Mutating a minibinder against a small secreted protein

The target is a small secreted protein from leotiomyceta.

Target sequence: MQFSIATLLAIAAAAPFTSAAGLLTRPKANEYKDTNCKDWNYGHNSFLLYDVTMDDTTNSVYLTNGYSVDGKSKGWYGYSEKSKDGGLCKGVNLGRMPEGCVNINEVAKLVGRVKCVQSINV

Starting binder sequence: EEIVDKTMRELLALGFDIVQLVKDADGEWLVVLQRPPSPRRGPPQTFVLPADEEGRVRIPKRELDAIVAQ

This is the structural model for those sequences.
């Protein structure tokens, strides 16, 4: 018999509002229309983060590495393509993304725009 | 992808309690929502969503629908 770990962690996540010191930071990928993370586009539910496709109107993303719910360190990797129907990273792995505000049109002298970021254990 | 834009008033109308509006260590706002317990869903569930300083949430409709369906 298997019990859902997510259910228990969702109850534990009721504590995120109590203290930054007692809460593991979750991965974040907040999208912005400008290149300097000033004109907020939209964000994502931090408990669903694996692949995050960049909207065609997004020009910067604020990335927070954070931790998985079980405490493993996470990191973001950029990809050159996204699936036609959204949802998945495709194409070339462009490498590790920096934390903070990233202009997705000018990442690390790589070829082309970052169209998707993927949060993985590092 | 279709994005939904909900004020705190609209989140309340969807059946959430607004537990807290907080600014995280990165300087970005988060809204903490809670669903009351029910026989069908069990104990209260908590959700943490990106927000602006007024508690307005912008996320993909798919993500909000998944939360509402829980």
């Amino acid at each position: 018999m298997q019990f859902s770990i997510a259910t228990l962690l969702a109850i534990a996540a009721a504590a995120p509002f109590t203290s930054a010191a007692g809460l593991l930071t979750r991965p974040k990928a907040n999208e912005y229309k400008d290149t300097n993370c000033k004109d907020w586009n939209y964000g994502h539910n931090s408990f669903l983060l694996y692949d995050v496709t960049m909207d065609d109107t997004t020009n910067s993303v604020y990335l927070t590495n954070g931790y998985s719910v079980d405490g493993k360190s996470k990191g973001w990797y950029g990809y050159s393509e996204k699936s036609k129907d959204g949802g998945l990273c495709k194409g070339v792995n462009l490498g590790r993304m920096p934390e903070g505000c990233v202009n997705i049109n000018e990442v690390a002298k790589l070829v082309g725009r970052v169209k998707c970021v993927q949060s993985i254990n590092v | 992808e279709e994005i939904v834009d909900k004020t705190m008033r609209e989140l309340l109308a969807l059946g959430f309690d607004i537990v807290q509006l907080v600014k995280d260590a990165d300087g970005e706002w988060l809204v903490v929502l809670q669903r009351p317990p029910s026989p069908r869903r069990g104990p209260p569930q908590t959700f943490v969503l990106p927000a602006d300083e007024e508690g307005r949430v912008r996320i993909p409709k798919r993500e909000l629908d998944a939360i509402v369906a829980q």

All structures and binding outcomes here are computed predictions, not measurements.

1. Relative to the starting sequence, mutating glutamate 63 to leucine gives a much poorer predicted binder. From the binder's second helix, Glu63 hydrogen-bonds to the target's His44 and the backbone of Asn45, and packs against both and Leu48. Leucine's side chain cannot make those bonds, which may be why the model finds no reliable pose.

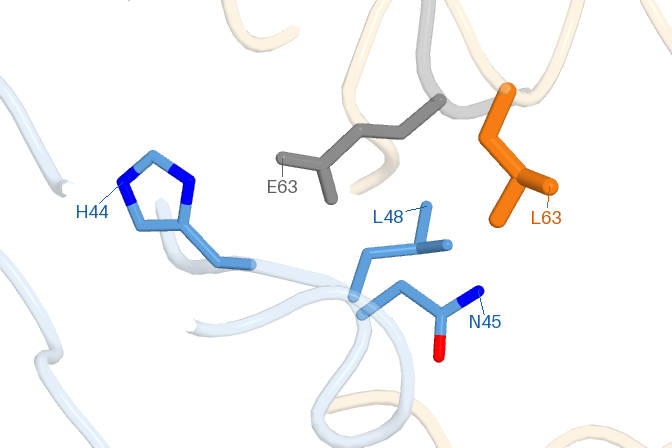
Glutamate 63 (gray) to leucine (orange), overlaid on the parent pose, with target His44, Asn45 and Leu48 in blue. Throughout, dashed lines are the polar contacts of just the one model drawn; a bond that most other predictions lack is treated as absent in the text.

2. Isoleucine 59 to histidine is predicted to weaken binding sharply. Ile59, in the binder's fifth strand, lies against target Gly43 and His44. The variant cannot be placed with confidence, and a polar ring probably fits poorly where a branched hydrocarbon sat.

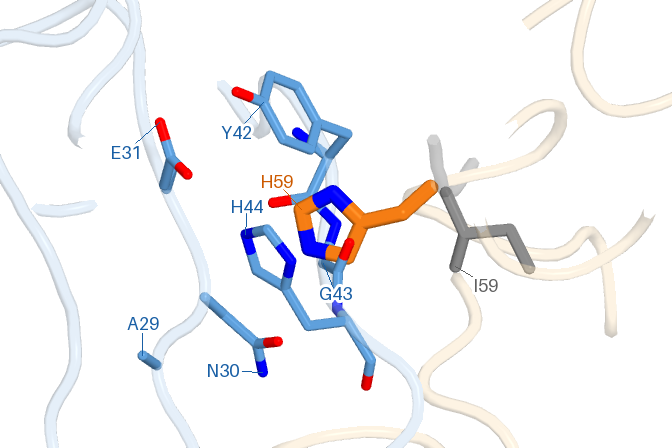
Isoleucine 59 to histidine, overlaid on the parent pose, near target Tyr42, Gly43 and His44.

3. Arginine 62 to alanine sends predicted binding far below that of the parent sequence. Arg62, in the second helix, has no consistent partner on the target, yet without it the docking becomes uncertain. The contacts do not explain this loss.

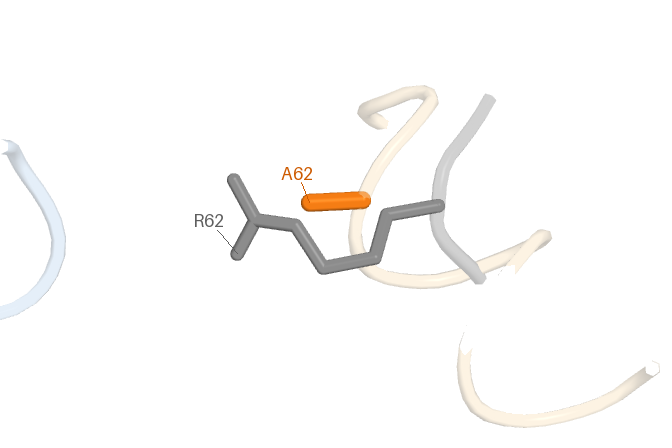
Arginine 62 to alanine, with no target residue near enough to draw.

4. With glutamate 63 to proline, the modelled complex seems far more loosely bound, and no dependable pose emerges. Like leucine, proline gives up the side-chain hydrogen bonds to target His44 and Asn45. It also lacks a backbone amide hydrogen and may distort the helix.

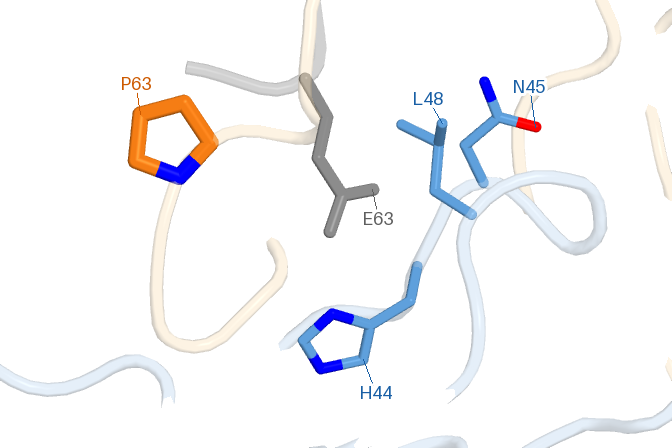
Glutamate 63 to proline, overlaid on the parent pose, with target His44, Asn45 and Leu48.

5. Once glutamate 1 is changed to aspartate, the binder is expected to hold the target more loosely. The N-terminal Glu1 only grazes target Thr53 and Asp55. Aspartate keeps the charge on a shorter arm, and such faint contacts hardly account for the variant's uncertain placement.

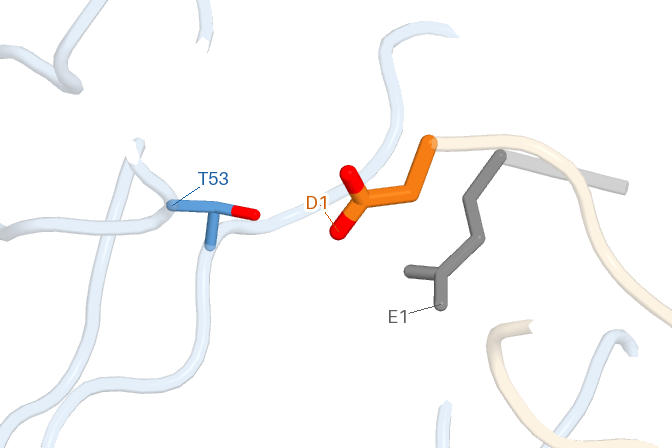
Glutamate 1 to aspartate, beside target Thr53.

6. Relative to the parent sequence, still the starting design, proline 43 to serine makes a better predicted binder. Neither residue keeps a lasting contact with the target from this loop. Serine may let the backbone relax, but the contacts offer no explanation. Ser43 joins the parent sequence.

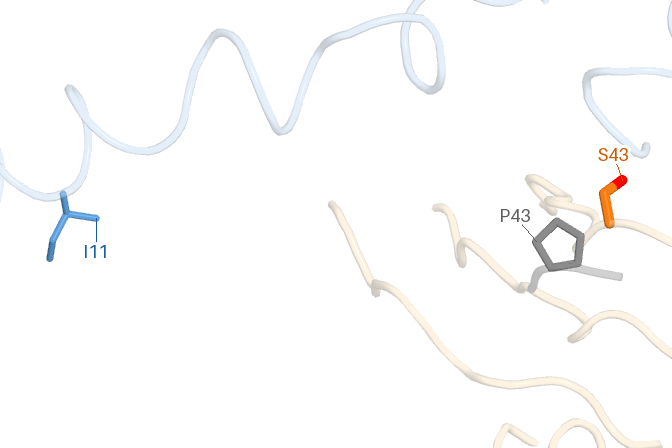
Proline 43 to serine, with target Ile11.

7. Proline 50 to threonine is predicted to weaken binding greatly. Pro50, in the fourth strand, rests on target Gly43 and His44, whereas the variant has no convincing pose. The ring likely supplies both a compact packing surface and a backbone restraint that threonine lacks.

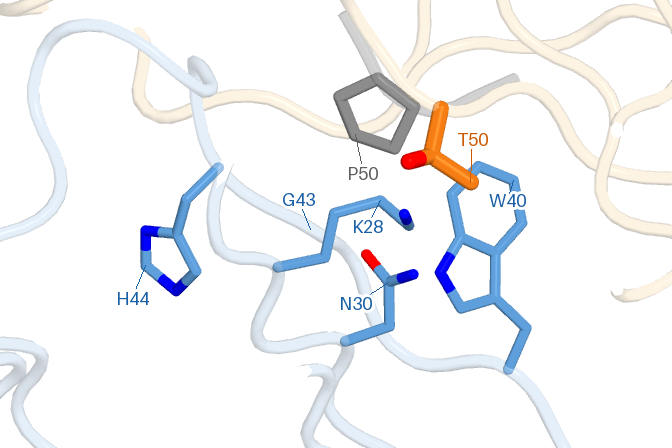
Proline 50 to threonine, overlaid on the parent pose, near target Trp40, Gly43 and His44.

8. Proline 60 to phenylalanine takes computed binding steeply down from the parent sequence. Pro60, in the fifth strand, packs against target Tyr42 and His44, the kind of aromatic rings that pair well with proline. Phenylalanine may be too bulky here, and the model no longer settles on an arrangement.

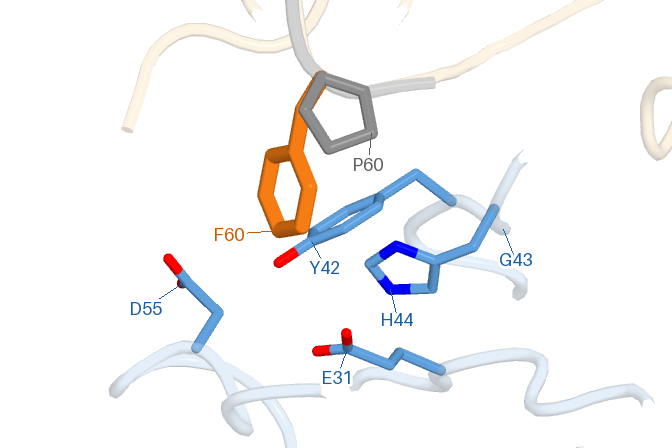
Proline 60 to phenylalanine, overlaid on the parent pose, near target Tyr42, Gly43 and His44.

9. With isoleucine 59 to valine, the predicted complex seems much more loosely bound. In the current parent sequence, Ile59 leans on target His44. Valine is only one carbon smaller, yet it leaves the docking unresolved. Taken with the histidine result, this suggests that the site needs isoleucine's reach as well as its nonpolar character.

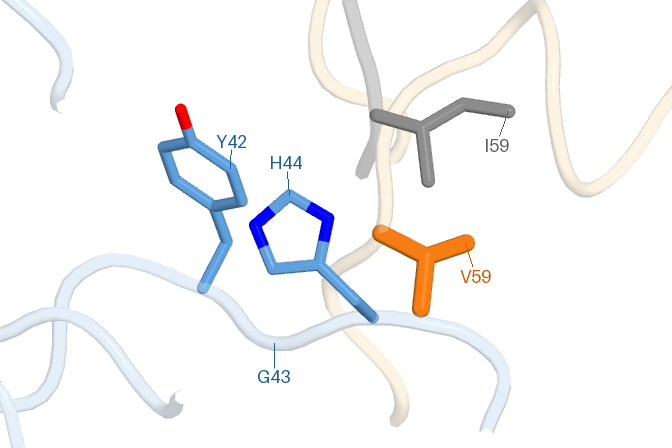
Isoleucine 59 to valine, with target Tyr42, Gly43 and His44.

10. Once valine 57 is changed to phenylalanine, the binder is predicted to bind far more loosely. Val57, in the fifth strand, just brushes target Trp40. A larger ring could in principle stack there, but no trustworthy pose appears, perhaps because it crowds the interface or the binder's own fold.

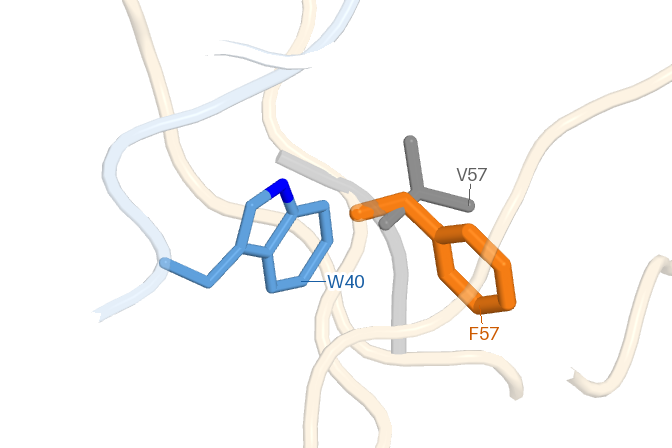
Valine 57 to phenylalanine, overlaid on the parent pose, beside target Trp40.

11. Compared with the parent sequence, glutamate 63 to glutamine yields a much poorer binder in the model. Glu63 still hydrogen-bonds to target His44 and the Asn45 backbone, and packs against His44 and Leu48. Glutamine is similar in size and can form hydrogen bonds, yet it cannot be docked reliably. With leucine and proline also losing, the charged carboxylate itself seems to matter.

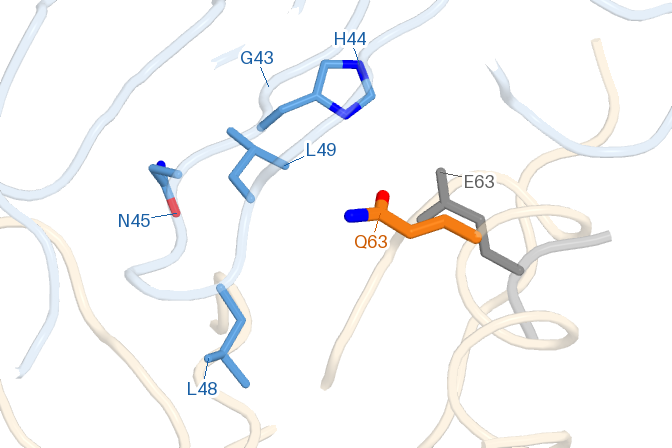
Glutamate 63 to glutamine, near target His44, Asn45 and Leu48.

12. Phenylalanine 47 to lysine is predicted to weaken binding severely. Phe47, in the fourth strand, makes only glancing contact with target Asn45, too little to explain why the pose becomes doubtful. Trading a hydrophobic ring for a charge may instead upset the binder's internal packing.

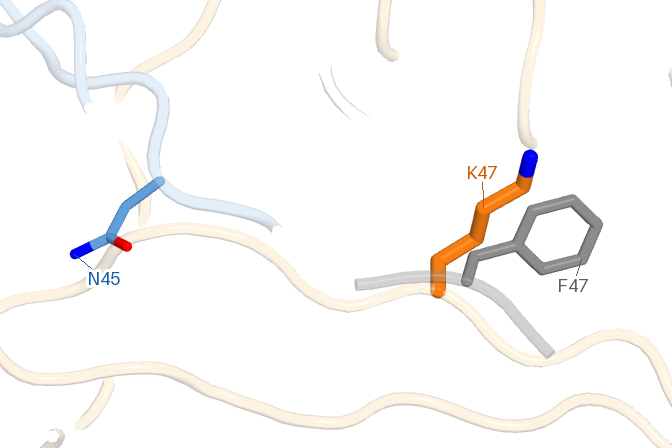
Phenylalanine 47 to lysine, beside target Asn45.

13. Glutamate 28 to isoleucine sends predicted binding far above that of the parent sequence. Glu28, in the third strand, hydrogen-bonds to target Asn30 and lies against Tyr62, whereas Ile28 packs against Asn30 and Trp40. The pose also shifts: binder Met8 and Leu21 now meet target Leu8, and binder Arg9 meets target Phe3. In exchange, binder Asp26 loses its hydrogen bond to target Thr64, while binder Pro50 and Glu63 lose their packing against target His44 and Leu48, respectively. A nonpolar side chain plausibly suits the tryptophan ring, though the gain may owe as much to the rearrangement. Ile28 is carried forward with Ser43.

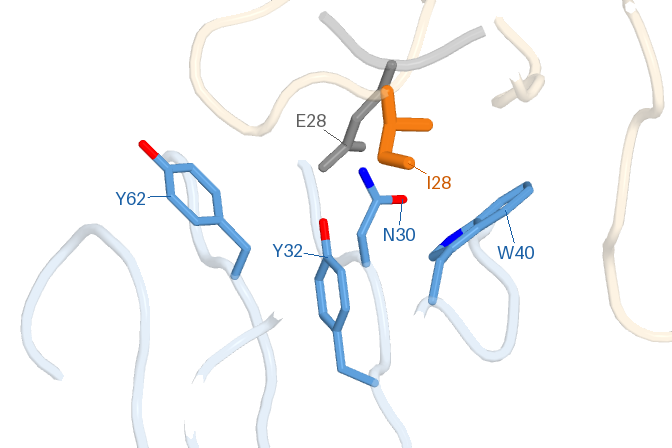
Glutamate 28 to isoleucine, with target Asn30, Tyr32, Trp40 and Tyr62.

14. With aspartate 24 to histidine, the computed complex seems much more loosely bound. Asp24, in the second strand, forms a salt bridge with target Lys28. Histidine offers the lysine no negative charge, a likely reason that the variant lacks a well-defined pose.

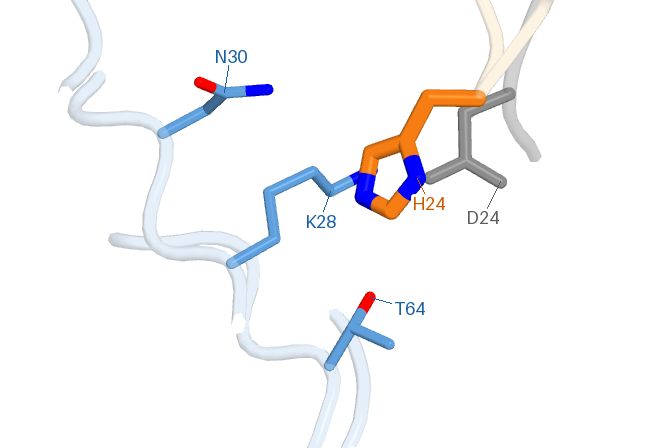
Aspartate 24 to histidine, overlaid on the parent pose, with target Lys28, Asn30 and Thr64.

15. Once glutamate 53 is changed to methionine, the binder is expected to hold the target far more loosely. Glu53 sits in a loop and scarcely reaches target Ile5. Methionine might seem a natural partner for that side chain, but the model cannot place the variant confidently, and the contacts do not say why.

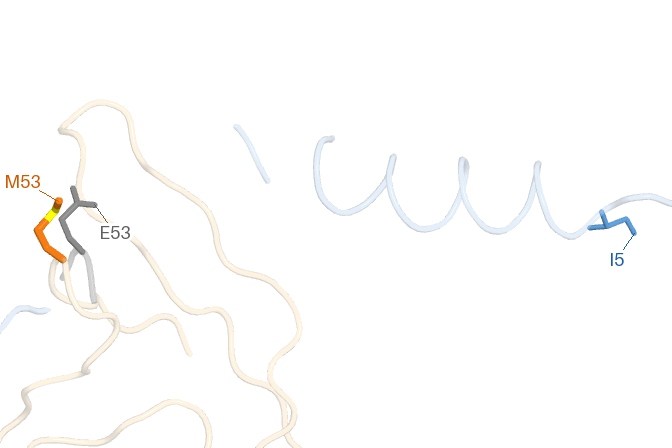
Glutamate 53 to methionine, beside target Ile5.

16. Relative to the parent sequence, glutamate 1 to arginine makes a much poorer predicted binder. Glu1 by now makes a backbone hydrogen bond to target Asp55. Arg1 instead forms a salt bridge with target Glu31, hydrogen-bonds to Tyr42 and Thr53, and packs against Tyr42. But the binder shifts, and its Arg9, Leu21 and Trp29 come away from target Phe3, Leu8 and Ile5, respectively. That lost packing appears to outweigh the new polar contacts.

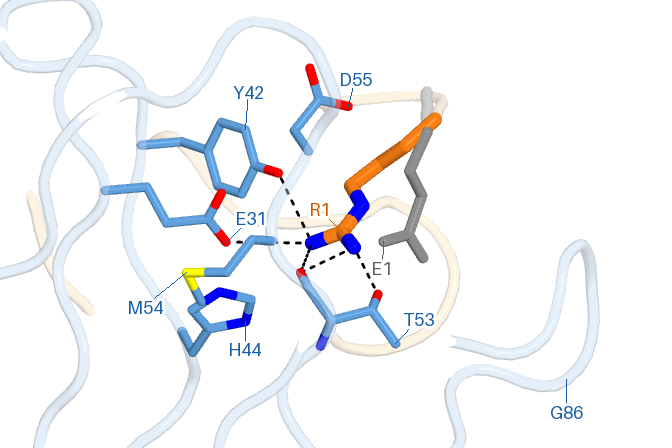
Glutamate 1 to arginine, near target Glu31, Tyr42, Thr53 and Asp55.

The best design carries proline 43 to serine and glutamate 28 to isoleucine. Its interface is modelled with confidence, and it is predicted to bind far better than the starting sequence.

Final binder sequence: EEIVDKTMRELLALGFDIVQLVKDADGIWLVVLQRPPSPRRGSPQTFVLPADEEGRVRIPKRELDAIVAQ

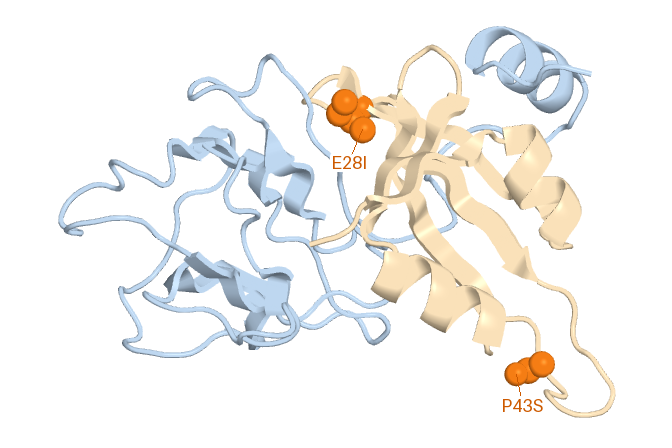
The final complex, with the target in pale blue, the binder in pale orange, and the mutated Ile28 and Ser43 side chains as orange spheres.

The predictions favor a binder that fits closely along the target from Trp40 to Phe47. Binder Val48 and Arg58 make backbone-to-backbone hydrogen bonds with target Ser46 and Gly43, respectively, though neither binder position is varied here. Around them, the preferred side chains are compact prolines at 50 and 60, isoleucine at 59, and a carboxylate at 63 for target His44 and the Asn45 backbone. Nearby, the models favor an acid at binder position 24 for target Lys28, and nonpolar isoleucine at 28 against target Trp40. They also appear to reward covering the target's hydrophobic Phe3, Ile5, Leu8 and Leu9 with binder residues such as Met8, Arg9, Leu21 and Trp29.

The predictions argue against adding aromatic bulk at binder positions 57 or 60, shortening Ile59, removing the charge at 24 or 63, or gaining polar contacts at the expense of hydrophobic packing. They also prefer serine at binder position 43 and favor keeping Glu1, Phe47, Glu53 and Arg62, so a residue with little or no target contact should not be assumed free to change.